# Substitutions in an antibody Fv modelled against a Bacillus cereus group helix-turn-helix protein

Target, a helix-turn-helix domain-containing protein: MSKPVIKLRKVRIEKGFSQNELAKQAEVSQSHISEIESGIKNVGVEVLIKLATVLGVQITDLIGEEEEEEKDDLAE

Starting Fv, with heavy (HC) and light (LC) chains each numbered sequentially: VH: QVQLQESGPGLVAPSQSLSITCTVSGFSLSNKDINWVRQPPGKGLEWLGMISNSGYEGYNSALKSRLSISKDNSKSQVFLKMNSLHTDDTARYYCARFGDYTIDYWGQGTTLTVSS VL: DIVLTQSPASLSASVGETVTITCRASGNINDALAWYQQKQGKSPQLLVYYADNLADGVPSRFSGSGSGTQYSLKINSLQPDDFGSYYCQHDLDLPFTFGGGTKLEIK

Co-folded model of the target and the binder:
């Protein structure tokens, strides 16, 4: 079963933000951002909007599913 | 099956340039980031840089002026270029995939020897 | 740039022993730390991500722990296949960096 995955760290790094700088600009604690990036904590819509706004992306860019890699039993 | 394979020149003279190709299979470069790491003989691992799925580039601070990473998604290839080689650049060079959380798959590496 | 300092640099141990390797970061890396195993002549392989999550296929005798600037890898009941080198790496922010490594040898 695919699980929703927040792609925050990936998008944040691609936009040139440190975790601390994103926290400051989005007015979200750095510990909260760390919890989101590690997959420990669900994210509310209000927080997603703050993060997306600072990063200059849509909230849909921050949401994805854990990508399941195709397993190939024929390769060693 | 996720695979990465590095291909390079093996032996290069000092002051010349290095070009190493990483060919990937089992995943798309439009979905995953690729990192480059080197390891001098008998020494530890040194992160060199990365290129993201979208083309964003990051580099080791000390080596930034000599490094360039690029890719061709349609060929499933990532390229590492390094200019102004020194004998200290002798190492095994790896490409590695950044998965959902961290580097999860490594190539076998290719050896570069910088010698006159 | 975050500097990761691993200790010890080398360690001798016997099969069946429990060992702990540490990784200290020069600044808070908020659990964004991975551990890799590298056997002689082979590529590194992921053991642990985000401080304490085992990668698929890694035996449960491996465990990661820590927070902030201090992290550890513990190997319970060493097996012959566990000897080799171990590296920590942070991936909080660019640039990423590796620790200096710990060589685990058979006593």
């Amino acid at each position: 079963m695919s699980k929703p995955v927040i792609k925050l760290r990936k998008v944040r790094i691609e936009k040139g933000f440190s975790q601390n700088e994103l926290a400051k600009q989005a007015e979200v604690s750095q510990s909260h951002i760390s919890e989101i990036e590690s997959g420990i904590k669900n994210v509310g819509v209000e927080v997603l909007i703050k993060l997306a706004t600072v990063l200059g992306v849509q909230i849909t860019d921050l949401i994805g599913e854990e990508e399941e890699e195709e397993k190939d039993d024929l390769a060693e | 099956q996720v695979q990465l394979q590095e291909s390079g020149p093996g032996l290069v003279a000092p002051s010349q340039s290095l070009s190493i190709t990483c060919t990937v299979s089992g995943f798309s470069l439009s979905n995953k980031d690729i990192n480059w790491v080197r390891q001098p003989p008998g020494k530890g691992l040194e992160w060199l840089g990365m290129i993201s799925n979208s083309g964003y580039e990051g580099y080791n601070s000390a080596l930034k002026s000599r490094l360039s990473i690029s890719k061709d998604n349609s060929k499933s290839q990532v390229f590492l270029k390094m200019n102004s080689l020194h004998t200290d650049d002798t190492a095994r060079y790896y490409c590695a995939r950044f998965g959902d959380y961290t580097i999860d798959y490594w190539g076998q590496g290719t050896t570069l020897t910088v010698s006159s | 740039d975050i500097v990761l300092t691993q200790s010890p640099a080398s360690l001798s141990a016997s099969v069946g022993e429990t060992v702990t390797i540490t990784c200290r970061a020069s600044g808070n890396i908020n659990d964004a730390l991975a551990w890799y195993q590298q056997k002689q002549g082979k590529s590194p392989q992921l053991l642990v991500y985000y401080a304490d999550n085992l990668a698929d296929g890694v035996p449960s005798r491996f465990s990661g722990s820590g927070s902030g600037t201090q992290y550890s890898l513990k190997i319970n009941s060493l097996q012959p296949d566990d000897f080799g080198s171990y590296y920590c790496q942070h991936d909080l922010d660019l640039p990423f960096t590796f620790g200096g490594g710990t060589k685990l040898e058979i006593k």

All structures and effects on binding were predicted computationally, not measured.

## 1. HC Ser52

With lysine in place of HC Ser52, predicted binding was worse, and the parent sequence was retained. The CDR-H2 serine had hydrogen-bonded to and packed against target Glu14. Lysine offered a complementary charge but yielded no reliable pose, perhaps because it was too long for this close contact.

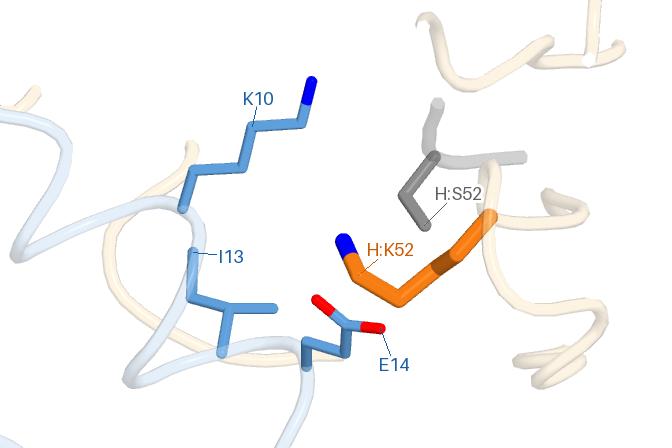
Lysine in place of HC Ser52 near target Lys10, Ile13 and Glu14 (old side chain gray, new orange, target blue). Only one of the repeated predictions is pictured each time, with dashes for its possible hydrogen bonds; a bond that most other predictions lack is treated as absent in the text.

## 2. LC Tyr50 and Asp91

The predicted affinity conferred by leucine in place of LC Tyr50 and glutamate in place of LC Asp91 roughly equalled that of the parent sequence, which was kept. Leucine preserved the packing against target Ser38. Glutamate only grazed target Arg9, with which aspartate had formed a salt bridge and a backbone hydrogen bond, suggesting that these bonds were dispensable.

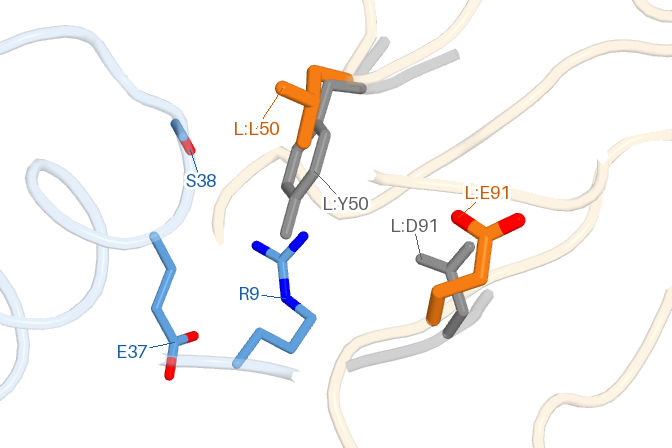
Leucine at LC 50 and glutamate at LC 91, with target Arg9, Glu37 and Ser38.

## 3. HC Lys32 and Tyr56

The complex bearing glutamate in place of HC Lys32 and phenylalanine in place of HC Tyr56 was predicted to be tighter, and this candidate became the parent sequence. The pose shifted. The charge reversal in CDR-H1 exchanged a salt bridge with target Glu67 for one with Lys10, while the ring at position 56 moved from target Ile13 and Glu14 to Gly16. HC Phe98 and Gly99 also engaged Lys10 as HC Asp33 and Asn53 lost their bonds to it. Neither substitution could be credited alone.

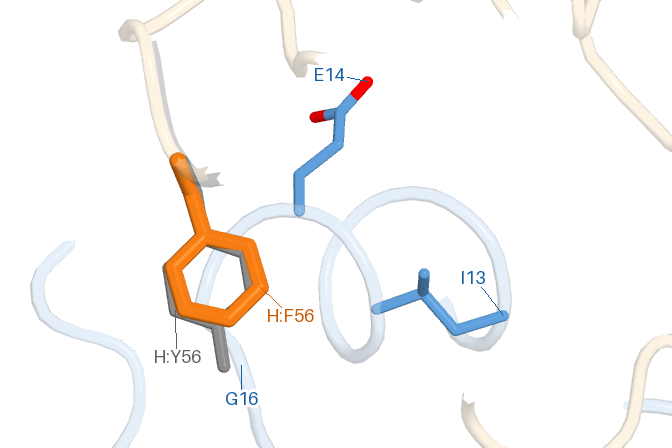
Phenylalanine in place of HC Tyr56 near target Ile13, Glu14 and Gly16, with the old binder laid onto the new pose.

## 4. HC Phe98 and Asp100

With tyrosine in place of both HC Phe98 and HC Asp100, predicted binding was essentially unaffected, and neither change was kept. Position 98 still packed against target Lys10. Position 100 traded its Lys10 salt bridge for packing on target Val5, Lys7 and Gly64, while HC Asp33 regained a bridge to Lys10, possibly compensating.

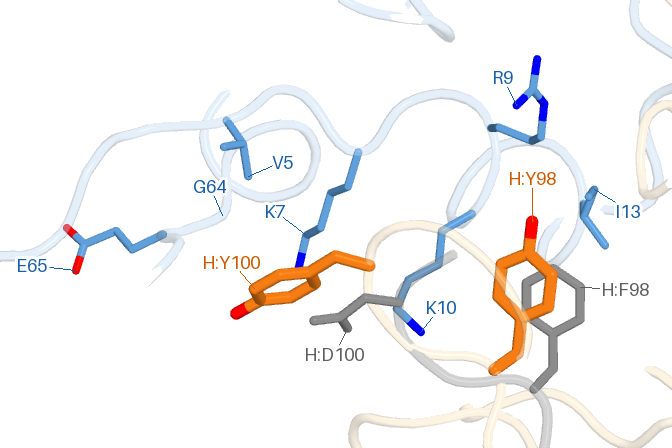
Tyrosines at HC 98 and 100, with target residues including Val5, Lys7, Lys10 and Gly64.

## 5. HC Asp33 and Tyr101

The predicted affinity conferred by serine in place of HC Asp33 and arginine in place of HC Tyr101 exceeded that of the parent sequence, and both were carried forward. Aspartate had lain against the like-charged target Glu14, whereas serine donated a hydrogen bond to it. In CDR-H3, arginine turned a hydrogen bond with target Glu66 into a salt bridge. Better charge matching at either site may have contributed, although HC Glu32 now lay near Glu14.

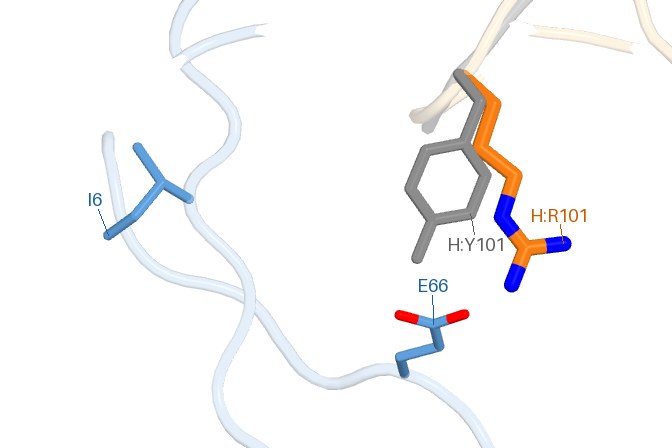
Arginine in place of HC Tyr101, with target Ile6 and Glu66.

## 6. HC Asn31 and LC Leu94

The complex bearing isoleucine in place of HC Asn31 and proline in place of LC Leu94 was predicted to be far looser, and the candidate was discarded. No dependable pose emerged. Asn31 had made a backbone hydrogen bond with target Lys10, and Leu94 had packed on target Ile13. Proline may have distorted CDR-L3, but its effect was not isolated.

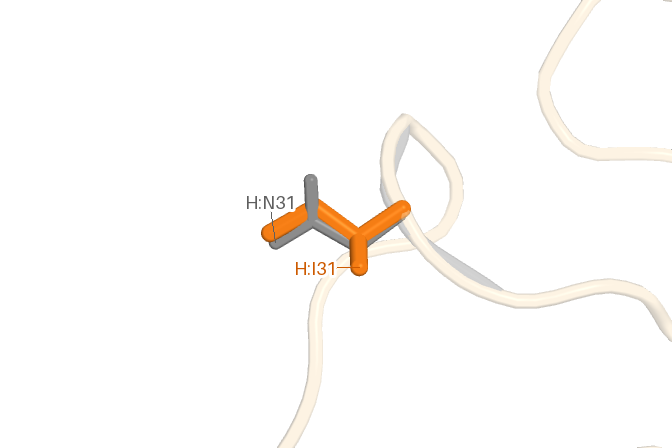
Isoleucine in place of HC Asn31, laid onto the earlier pose, with no target residue close enough to draw.

## 7. HC Ile103

With leucine in place of HC Ile103, predicted binding was better, and the substitution entered the parent sequence. Neither residue contacted the target consistently. HC Asp100 lost its packing on target Lys10, and HC Arg101 its salt bridge with target Glu66, so the contacts did not explain the gain.

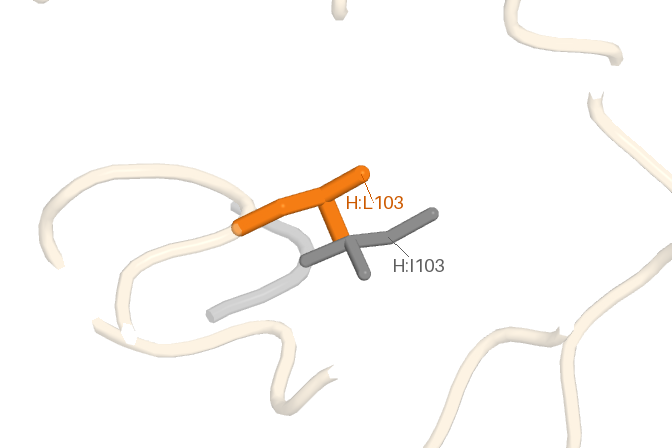
Leucine in place of HC Ile103, with no target residue close enough to draw.

## 8. HC Phe56, LC Asn30 and LC Tyr49

The predicted affinity conferred by glycine in place of HC Phe56, histidine in place of LC Asn30 and methionine in place of LC Tyr49 trailed far behind that of the parent sequence, which was retained. The pose was unresolved. Phe56 had covered target Gly16, Asn30 had engaged target Gln19 and Ser34, and the framework Tyr49 had hydrogen-bonded to target Glu67. Losing any of these could have mattered.

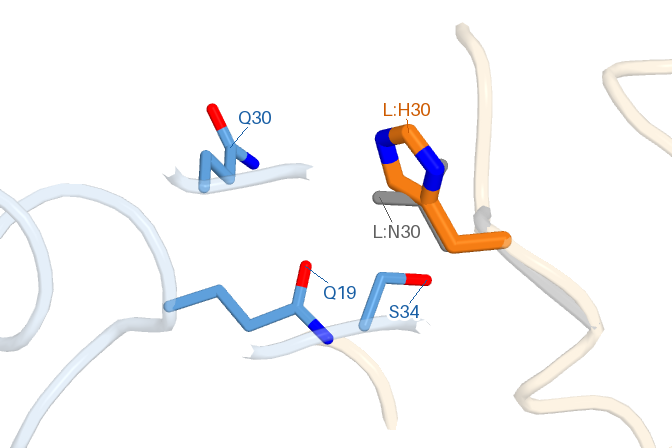
Histidine in place of LC Asn30, laid onto the earlier pose near target Gln19, Gln30 and Ser34.

## 9. HC Asp100

The complex bearing tyrosine in place of HC Asp100 was predicted to be about as tight as before, and the parent sequence stood. Aspartate had only brushed target Lys7 and Lys10. Tyrosine packed on target Val5 and Glu66, and the HC Arg101 bridge to Glu66 returned. As in candidate 4, added aromatic packing here brought no evident benefit.

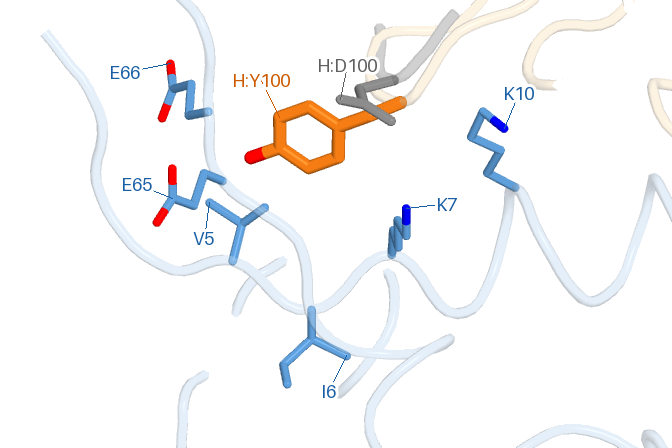
Tyrosine in place of HC Asp100, with target residues including Val5, Lys7, Lys10 and Glu66.

## 10. HC Ser33 and LC Asp93

With tyrosine in place of HC Ser33 and glutamate in place of LC Asp93, predicted binding was much worse, and both were rejected. No credible pose was found. Ser33 had hydrogen-bonded to target Glu14, while Asp93 had bridged to target Arg12, packed on Ser18 and hydrogen-bonded to the Gln19 backbone. Either site may have been too tight for a larger side chain.

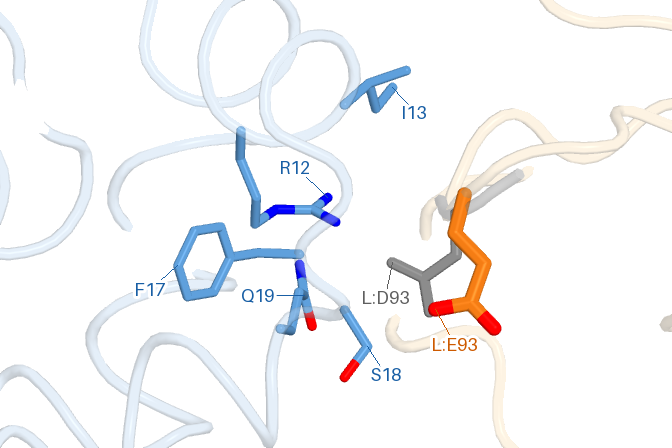
Glutamate in place of LC Asp93, with target residues including Arg12, Ser18 and Gln19.

## 11. HC Ser33, Ser52 and Phe98

The predicted affinity conferred by alanine in place of HC Ser33, arginine in place of HC Ser52 and isoleucine in place of HC Phe98 fell far below that of the parent sequence, which was kept. The pose could not be established. The substitutions removed two hydroxyls at target Glu14 and a ring that had packed on target Lys10 and Ile13. As in candidate 1, a long basic residue at position 52 may not have fitted.

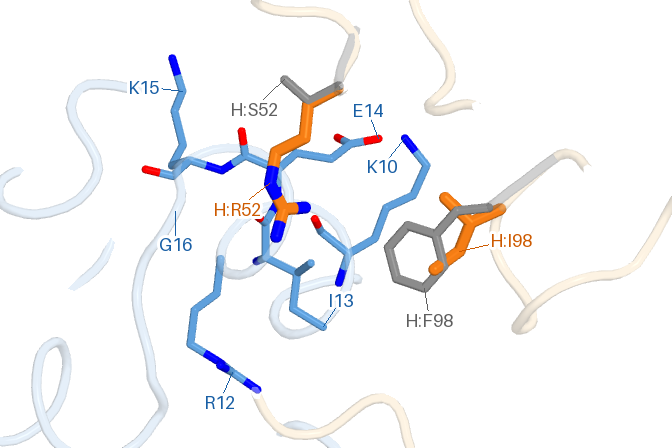
Arginine at HC 52 and isoleucine at HC 98, laid onto the earlier pose near target Lys10, Ile13 and Glu14.

## 12. HC Glu57, HC Phe98 and LC Asn30

The complex bearing lysine in place of HC Glu57, tyrosine in place of HC Phe98 and glycine in place of LC Asn30 was predicted to be tighter, and all three were carried forward. Position 57 made no stable contact before or after, and Tyr98 preserved the packing on target Lys10 and Ile13. Glycine gave up contacts with target Gln19 and Ser34, but neighbouring LC Asp31 gained a salt bridge with target Arg9 and packed on Ser38, while LC Ala32 settled against Arg9. Glycine may have let CDR-L1 adjust, although no substitution was tested alone.

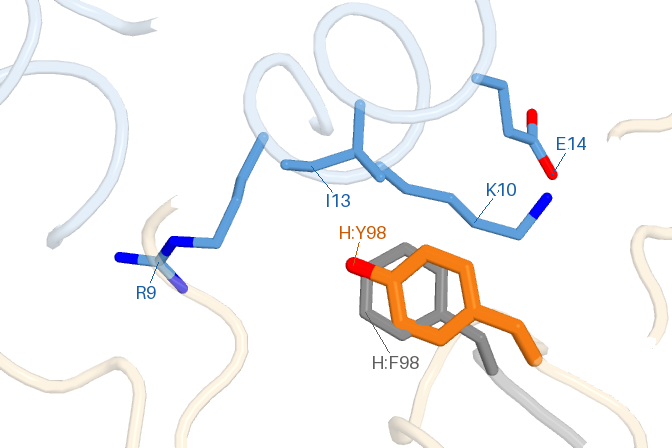
Tyrosine in place of HC Phe98, with target Arg9, Lys10, Ile13 and Glu14.

## 13. HC Arg101, LC Tyr50 and LC Phe96

With lysine in place of HC Arg101, asparagine in place of LC Tyr50 and proline in place of LC Phe96, predicted binding was far worse, and none was adopted. Lysine lost the parent's salt bridge with target Glu66. Proline abandoned target Ile13, as did HC Met50. These losses apparently outweighed the new hydrogen bond from LC Asn50 to target Arg9.

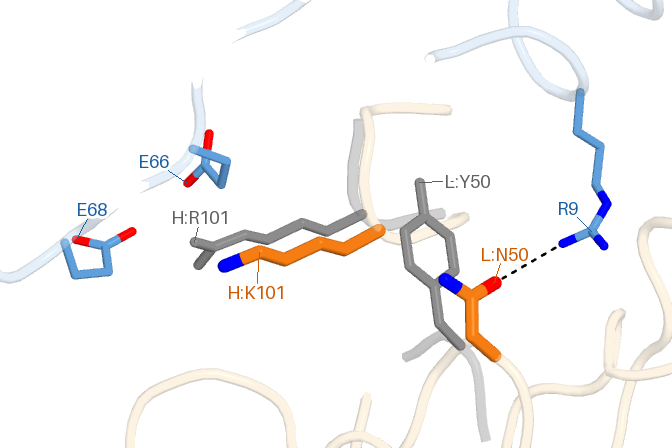
Lysine at HC 101 and asparagine at LC 50, with target Arg9, Glu66 and Glu68.

## 14. HC Gly99, LC Asp91 and LC Asp93

The predicted affinity conferred by methionine in place of HC Gly99 and glutamate in place of both LC Asp91 and LC Asp93 was far below that of the parent sequence, which was retained. No reliable pose resulted. Gly99 and Asp91 had made only marginal contacts, and Glu91 had been tolerated in candidate 2. Glu93, shared with candidate 10, may have disrupted the fit at target Arg12 and Gln19, though methionine could also have crowded CDR-H3.

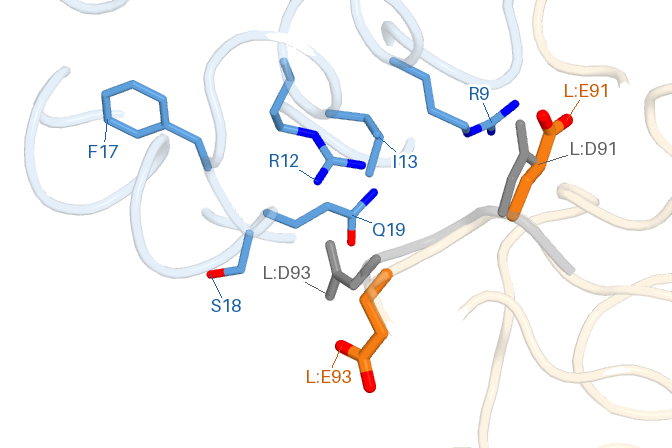
Glutamates at LC 91 and 93, laid onto the earlier pose near target Arg9, Arg12, Ser18 and Gln19.

## 15. HC Asn31 and LC Tyr50

The complex bearing leucine in place of HC Asn31 and histidine in place of LC Tyr50 was likely no different in predicted stability, and the parent sequence was kept. Both positions remained peripheral, skimming target Lys10 and Arg9, respectively. A regained hydrogen bond from HC Asn53 to target Glu14 made no apparent difference.

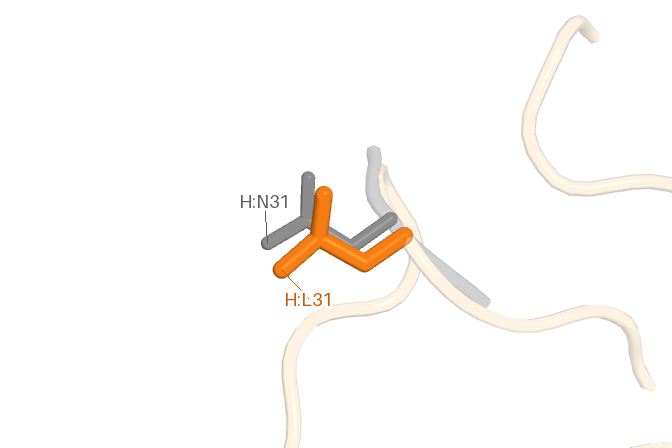
Leucine in place of HC Asn31, with no target residue close enough to draw.

## 16. HC Ser33 and Tyr98

With isoleucine in place of HC Ser33 and phenylalanine in place of HC Tyr98, predicted binding was much worse, and the candidate was dropped. Isoleucine packed on target Glu14 but could not hydrogen-bond to it. HC position 98, HC Met50 and LC Leu94 all lost contact with target Ile13. Because earlier parents had carried Phe98, isoleucine was the likelier cause.

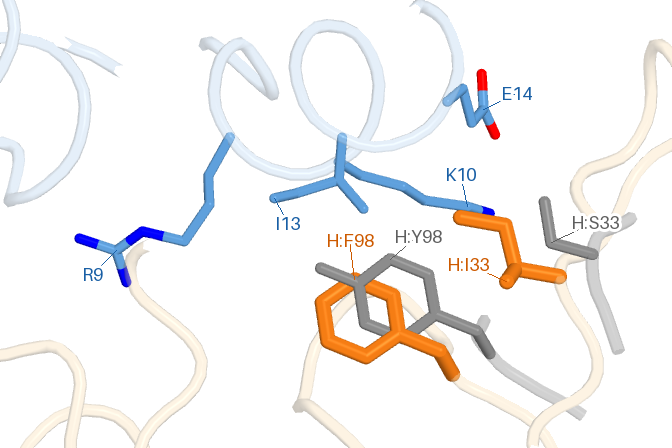
Isoleucine at HC 33 and phenylalanine at HC 98, with target Arg9, Lys10, Ile13 and Glu14.

## 17. HC Phe56

The predicted affinity conferred by asparagine in place of HC Phe56 trailed far behind that of the parent sequence, which was retained. Asparagine still packed on target Gly16 and added a hydrogen bond to the Lys15 backbone. However, HC Glu32 lost its bridge to target Lys10, and HC Ser33 disengaged from target Glu14. Together with Gly56 in candidate 8, this suggested that an aromatic ring here helped to hold the heavy chain in position.

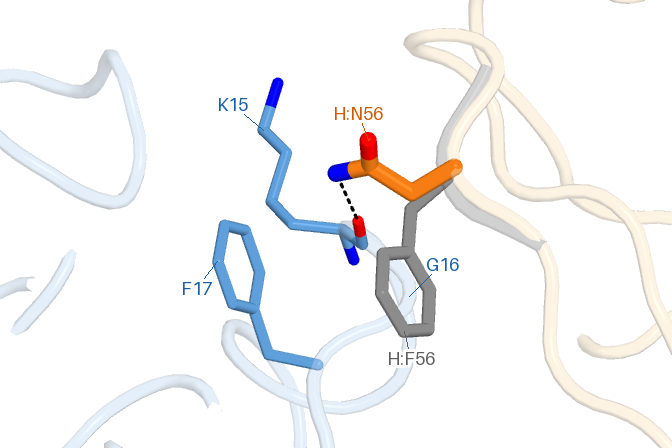
Asparagine in place of HC Phe56 near target Lys15, Gly16 and Phe17, with the old binder laid onto the new pose.

## Final design and target preferences

Candidate 12 was the best design overall, with a confidently modelled interface and far better predicted binding than the starting Fv. It carried HC Glu32, Ser33, Phe56, Lys57, Tyr98, Arg101 and Leu103, together with LC Gly30.

Final sequence: VH: QVQLQESGPGLVAPSQSLSITCTVSGFSLSNESINWVRQPPGKGLEWLGMISNSGFKGYNSALKSRLSISKDNSKSQVFLKMNSLHTDDTARYYCARYGDRTLDYWGQGTTLTVSS VL: DIVLTQSPASLSASVGETVTITCRASGNIGDALAWYQQKQGKSPQLLVYYADNLADGVPSRFSGSGSGTQYSLKINSLQPDDFGSYYCQHDLDLPFTFGGGTKLEIK

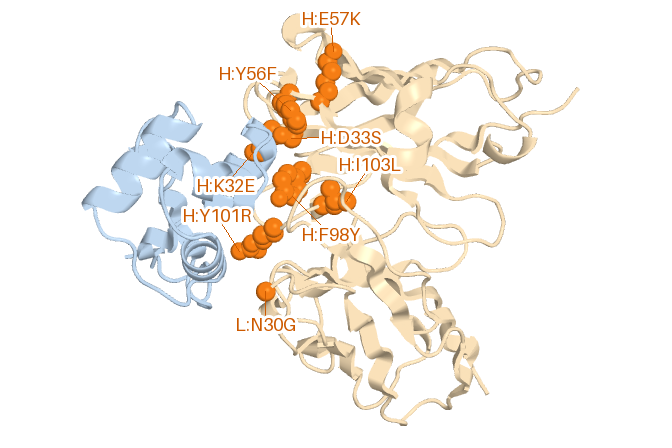
The final complex, with the target pale blue, the binder pale orange and side chains that differ from the start as orange spheres.

The predictions favored a binder that surrounded target Ile13 with hydrophobic and aromatic side chains (HC Met50 and Tyr98, LC Leu94 and Phe96) and covered target Gly16 with a ring at HC 56. Acidic residues suited the basic side of the same target helix, with LC Asp31 at Arg9, HC Glu32 at Lys10 and LC Asp93 at Arg12. Target Glu14 was best met by small hydrogen-bonding serines at HC 33 and 52, and target Glu66 by HC Arg101, although that bridge was intermittent. HC 31, HC 100 and LC 50 tolerated some variation.

The predictions disfavored long basic residues at HC 52 and loss of the ring at HC 56. Replacing HC Ser33, lengthening LC Asp93 to glutamate and placing proline in CDR-L3 also accompanied large predicted losses, though always alongside other substitutions.